# Side-chain swaps on a minibinder for an actinomycete carrier protein

A lone tyrosine sits in a loop at one end of the site, next to a helix bearing a serine, an isoleucine, a leucine and a valine. This surface belongs to our target, a carrier domain-containing protein from Actinomycetes.

Target sequence: MPQHDTRPEPDHQRVEDTVLDLLAEILYVERDTVRSDTEFTAQGLDSILAVEYLAQVHEALGVKVTLEELHDLGTPGALAARVRQAPAGTGAGHGPHREGREGAV

Starting binder, 77 residues: SSAVRKRWDAAAAKYGGDRDAVIRVVLREVGEAELLDFIEDFYLRRIARSSSPGTRRRIFRRMRLFLRRIERLAAEQ

Predicted complex (target, then binder):
């Protein structure tokens, strides 16, 4: 039931769609074969492809995720939730706390 | 080889998302020939698994670009 038809779609759905779109592109598979609840490794995301994938995620979503963190998350759905909750490097304001040191950028 | 994979995984843990940084670290540790072989073997296996001619061509192009990037970064050493 539509409440107010002024919203195109929720942010969490957009993030999940982007995470899945990028995964399909990196794996060179059809978009509808990638699943949010299946482990990255089970879908063929080897560490070589994962580095490229993480670069694309950073470019598209502004969140820097390490390979160790990707392994801990395990699935695209978990990654999407992680991006929505506390994007790395964007917590309290990534501009003012660049590198977090006095006198250096 | 298993040694190259260990080095790749270790570099990716530190620099994940910065492919050039990962390549540079691994190049210094194993050298150009071993890294090229590792990447080529990975992509050739993926090509062999694909049944779609269009997909195989796209994977092959990605492999070629990746190998070329490795060669360019190696030339900077």

Every structure and binding effect here is computed, not measured.

At the start, the binder's helix 1 meets target D46, S47, I48, V51 and L67, and helix 2 touches V51. Helix 3 covers target I48 and L49, while helix 4 gathers around the tyrosine, Y28. Swaps are always in the binder, and each variant is compared with the baseline, the best design so far.

## R5F and Y43H

Problem: Is this variant likely to gain or lose affinity?

Solution: Likely to lose it. In helix 1, R5 has a salt bridge with target D46 and a hydrogen bond to S47, whereas F5 only packs against I48. In helix 3, H43 gives up the tyrosine's contact with target L49. Binder I39, R46 and R58 also lose packing, so the cost may be spread widely.

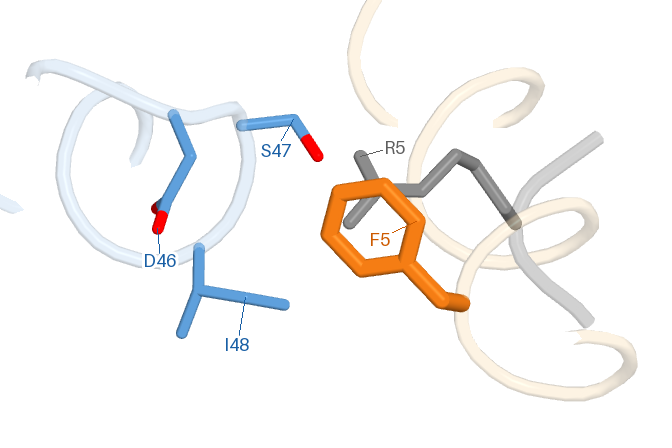
R5F beside target D46, S47 and I48, with the old side chain gray, the new one orange and target residues blue. Here and below, any dashes link polar atoms that lie close in one sampled model; the discussion ignores those that don't recur across predictions.

## F42H and I59M

Problem: Are these swaps tolerated without loss of affinity?

Solution: Yes, and predicted affinity even improves. H42 keeps the phenylalanine's packing against target D46, I48 and L49 and adds a hydrogen bond to D46. A polar ring plausibly suits this border between acid and hydrocarbon. M59, like the isoleucine, rests on target Y28. Binder A13 gains a backbone hydrogen bond to target T66, while binder R5 loses its salt bridge. Either swap could be responsible, and both enter the baseline.

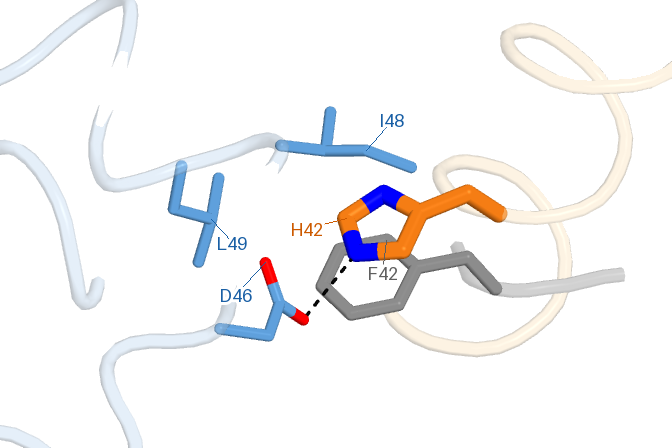
F42H with target D46, I48 and L49.

## A13Q and R62Y

Problem: Is this variant predicted to be the better binder?

Solution: No, it is predicted to be worse. Q13 keeps a backbone bond with target E68 and packs against it, but loses the bond to T66. In helix 4, Y62 stays on target Y28 and hydrogen-bonds to E25, but leaves E52, as does binder F66. Removing a positive charge between two glutamates may contribute.

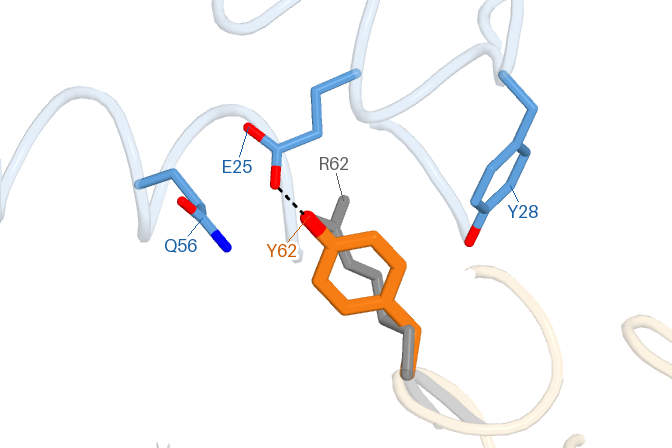
R62Y with target E25, Y28 and Q56, the old binder laid onto the new pose.

## K6R

Problem: Does this variant hold the target more tightly?

Solution: Seemingly not; its predicted grip stays similar. Neither side chain makes steady contact with the target from this spot in helix 1, and the charge is unchanged. The baseline keeps K6.

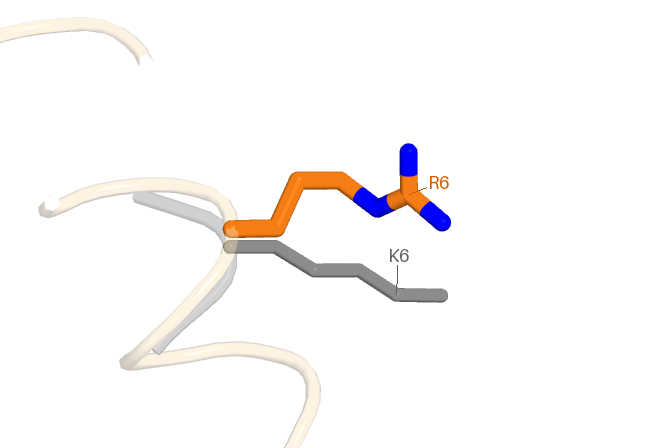
K6R, with no target residue near enough to draw.

## K14R and M59K

Problem: Should we expect this pair to raise or lower affinity?

Solution: Expect a large drop. Position 14 only grazes target T66 with either side chain. K59 still lies against target Y28, but brings a charge where methionine offered a nonpolar surface, making it the likelier culprit. Binder A13 also loses its bond to target T66.

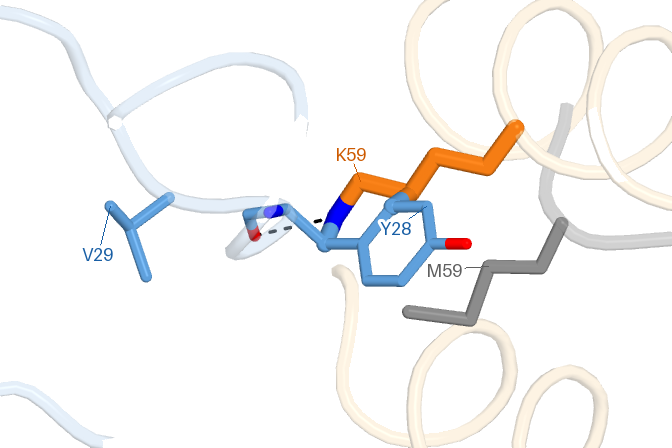
M59K with target Y28 and V29.

## W8Y and R19A

Problem: Can the binder take these swaps without losing affinity?

Solution: No, predicted affinity falls sharply. W8 packs against target S47, I48 and V51 and hydrogen-bonds to the S47 backbone. The smaller Y8 keeps only I48 and V51. In helix 2, A19 hardly reaches target V51, where arginine packed. Binder R62 gains a bond to the target's E25 backbone and A13 loses its bond to T66. Both swaps thin the cover over V51, which may explain the fall.

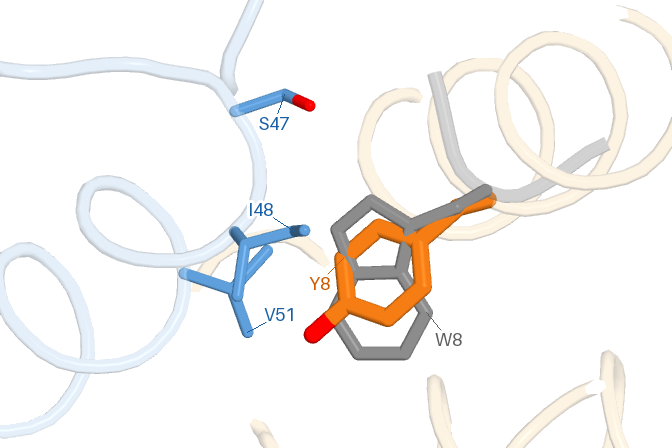
W8Y with target S47, I48 and V51.

## F38Y and R46M

Problem: Do these helix 3 swaps make a better predicted binder?

Solution: Yes, it is predicted to be better. Y38 packs against target I48 just as phenylalanine does. M46 gives up the arginine's salt bridge with target D46, keeps L49 and adds Y28. A flexible, nonpolar chain seems well suited to lying between a leucine and an aromatic ring, though its share of the gain is unknown. Binder R62 also bonds to the target's E25 backbone. Both swaps carry forward.

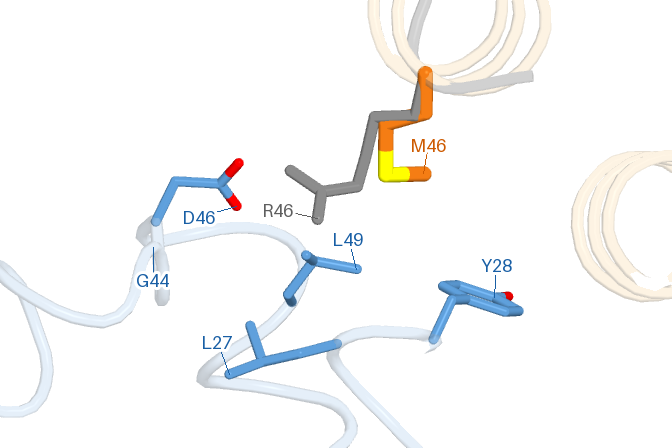
R46M with target L27, Y28, G44, D46 and L49.

## A12I and Y15F

Problem: Does this pair tighten the binder's hold?

Solution: Seemingly not; the modelled hold loosens greatly. A12 nestles against target L67, backbone bonded to backbone. I12 adds contacts with target S47 and V51 but loses that bond, and F15 loses a faint touch on T66. Binder A13, V22 and Y43 also shed contacts. The branched isoleucine may prop the two backbones apart.

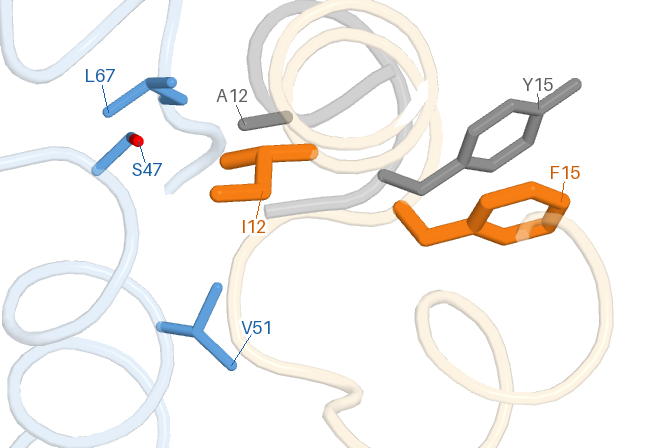
A12I and Y15F with target S47, V51 and L67.

## W8L and M59L

Problem: Is affinity likely to rise or fall with two leucines?

Solution: Likely to fall a long way. No reliable binding arrangement emerges, so the new contacts are unknown. Leucine lacks the broad ring and the hydrogen-bond donor that W8 offers target S47. That is a plausible cause, but the effect of L59 near target Y28 cannot be separated from it.

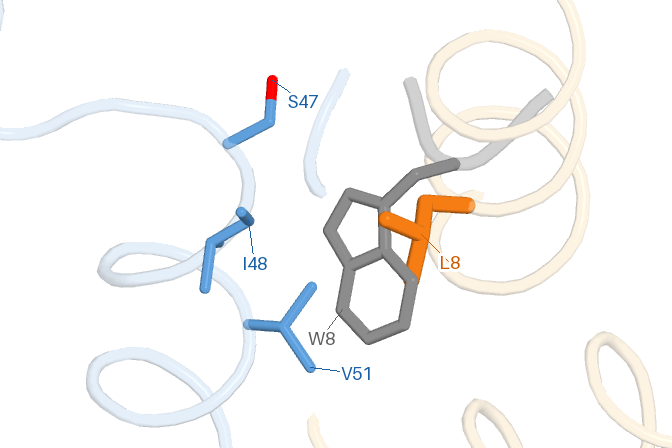
W8L with target S47, I48 and V51.

## K14P and R58Q

Problem: Are these swaps tolerated?

Solution: Yes, with predicted affinity about unchanged. P14 brushes target T66 as lysine does, and Q58 keeps the packing on target Y28, so charge seems dispensable there. Binder A12 and A13 lose contacts with target L67 and T66. However, binder Y15 picks up a backbone bond to L67 and F66 packs on target I48, perhaps compensating. The baseline stays.

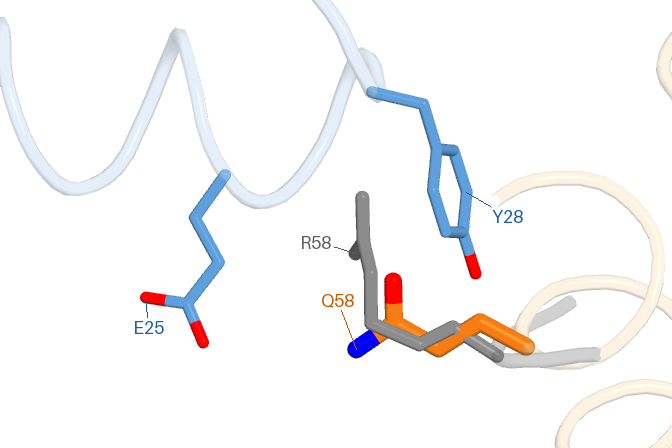
R58Q with target E25 and Y28.

## F66V

Problem: Is F66V predicted to be the better binder?

Solution: Yes, it is predicted to bind better. By now this helix 4 phenylalanine only skims target I48, and valine makes no steady contact. Binder R19 gains a salt bridge with target E52, while Y43 loses its bond to E52 and R62 its links to E25. Removing an underused ring may let the neighbors resettle, though the contacts alone do not explain the gain. V66 joins the baseline.

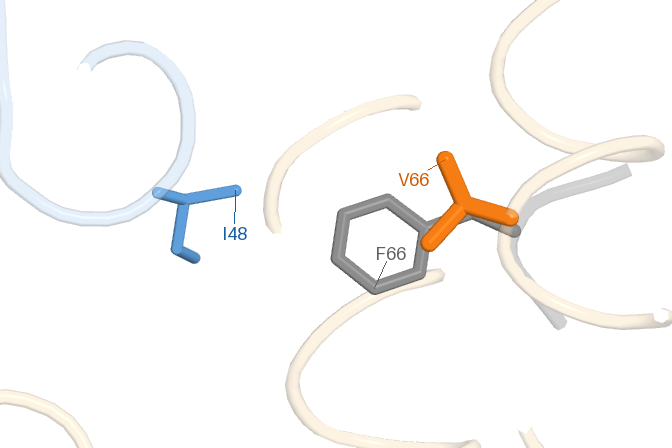
F66V with target I48.

## Y15F and Y43F

Problem: Does removing two hydroxyls strengthen the grip?

Solution: Seemingly not; the computed grip is much the same. F15 remains at the fringe of target T66. F43 packs against target L49, where tyrosine only brushed Y28, I48 and L49. Binder H42 gains packing on target D46, while binder M46 slips off Y28. Neither hydroxyl appears essential in this baseline, which stands.

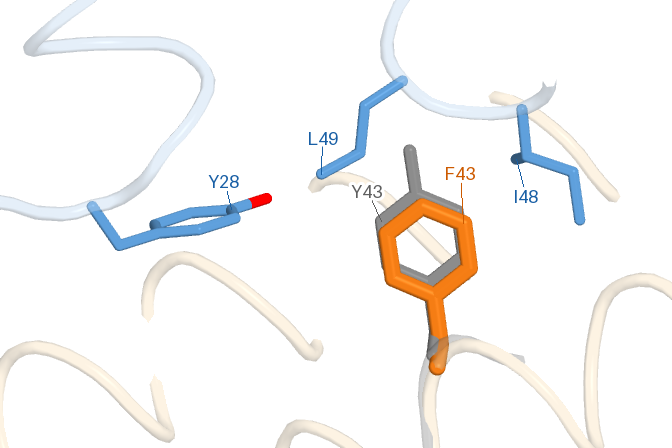
Y43F with target Y28, I48 and L49.

## W8I and H42E

Problem: Is this variant likely to gain or lose affinity?

Solution: Likely to lose it, and the binder docks differently. I8 touches target L67 instead of S47, I48 and V51. E42 hydrogen-bonds to target S47, but puts a negative charge beside D46, histidine's former partner. Repulsion and the missing tryptophan could both contribute.

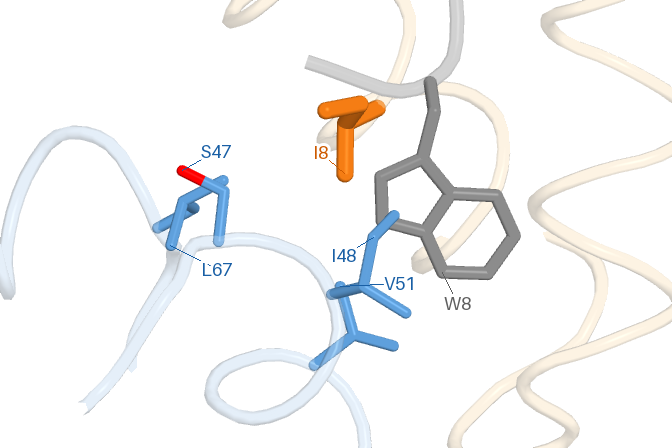
W8I with target S47, I48, V51 and L67.

## R58F

Problem: Is R58F tolerated without loss of affinity?

Solution: No, the prediction is weaker binding. F58 packs against target Y28 as arginine does, but binder R62 loses its hydrogen bond to that tyrosine. Since glutamine was accepted here, the trouble may be the rigid ring more than the lost charge.

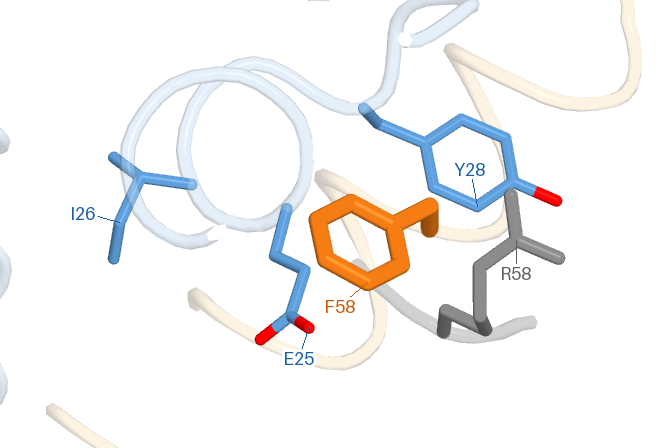
R58F with target E25, I26 and Y28.

## A12Y

Problem: Does A12Y come out as the better predicted binder?

Solution: No, it is predicted to be far worse. Y12 touches target S47, A50, V51, L54 and L67, yet loses alanine's backbone bond to L67. The backbone bonds from binder A13 to target T66 and binder G17 to target V65 go too, as does the salt bridge from binder D18 to target K64. Binder R62 regains its bond to the target's E25 backbone. As with isoleucine, bulk seems to pry the binder away from the K64–E68 stretch.

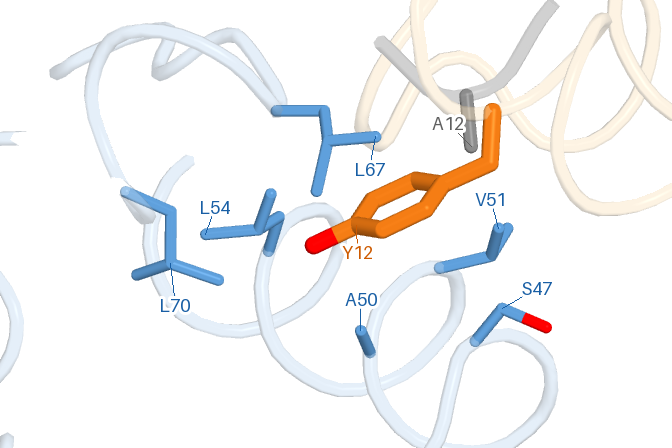
A12Y with target S47, A50, V51, L54, L67 and L70.

## I39W and M59P

Problem: Does this variant cling to the target more tightly?

Solution: Seemingly not; it is predicted to be much weaker, with no dependable placement on the target. In the baseline, I39 packs against target I48 and M59 against Y28. Tryptophan may crowd the first contact and proline may distort helix 4, but neither is tested alone.

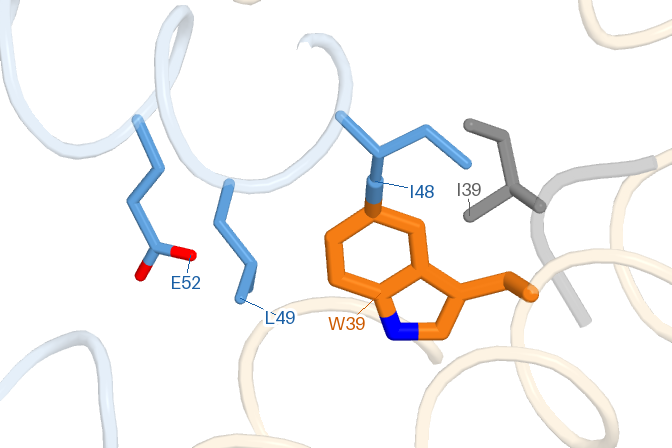
I39W with target I48, L49 and E52.

## W8S

Problem: Is W8S expected to help or hurt affinity?

Solution: It is expected to hurt badly, and no convincing complex forms. Serine is too short to replace tryptophan across target S47, I48 and V51. This lone swap supports the suspicion that losing W8 also harmed the earlier paired variants.

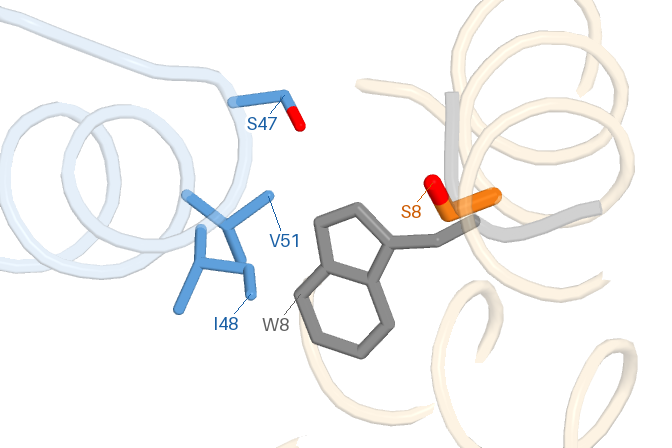
W8S laid onto the earlier design's pose, with target S47, I48 and V51.

## A13M and R19K

Problem: Can these swaps be made without costing affinity?

Solution: Yes, predicted affinity roughly holds. M13 trades backbone bonds with target T66 and E68 for packing on L67 and E68. K19 preserves the salt bridge with target E52 and the contact with A55, and adds V51. The new packing may offset the lost bonds, which include those from binder G17 and D18 to target V65 and K64. The baseline is unchanged.

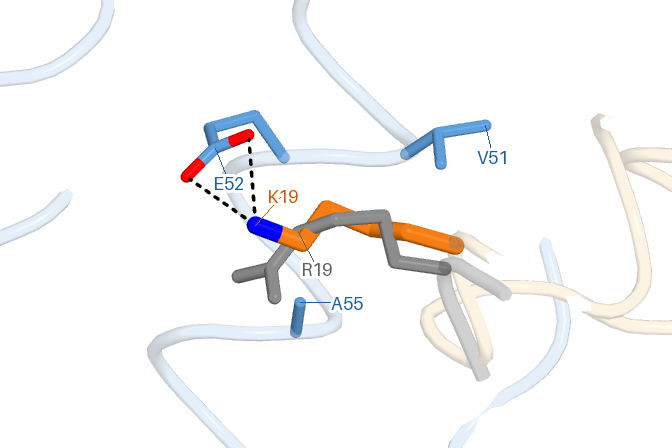
R19K with target V51, E52 and A55.

## The final design

The best design carries F38Y, F42H, R46M, I59M and F66V. It is predicted to bind far better than the start, with a confidently modelled interface.

Final sequence: SSAVRKRWDAAAAKYGGDRDAVIRVVLREVGEAELLDYIEDHYLRMIARSSSPGTRRRMFRRMRLVLRRIERLAAEQ

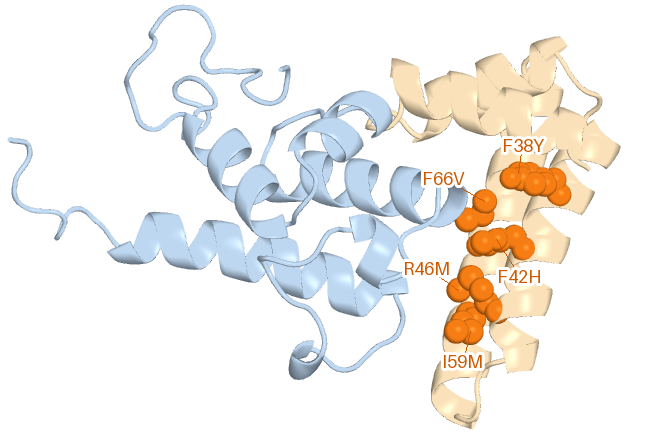
The final complex, with the target pale blue, the binder pale orange and side chains that differ from the start as orange spheres.

## What this target wants

The predictions favor tryptophan at binder position 8, covering target S47, I48 and V51 and bonding to the S47 backbone. They also favor a small alanine at 12, which seems to let the binder follow the target's K64–E68 stretch closely.

Around target Y28, the best design places methionines at 46 and 59 and arginines at 58 and 62. Binder Y38 and I39 cover target I48, H42 bonds to target D46, and either arginine or lysine at 19 pairs with target E52. Valine is preferred to phenylalanine at 66.

The predictions argue against replacing W8, enlarging A12 or putting phenylalanine at 58. Less certainly, since these came in pairs, they disfavor an acid at 42 and lysine or proline at 59. Touching more of the target is not enough if it costs the hydrogen bonds nearby.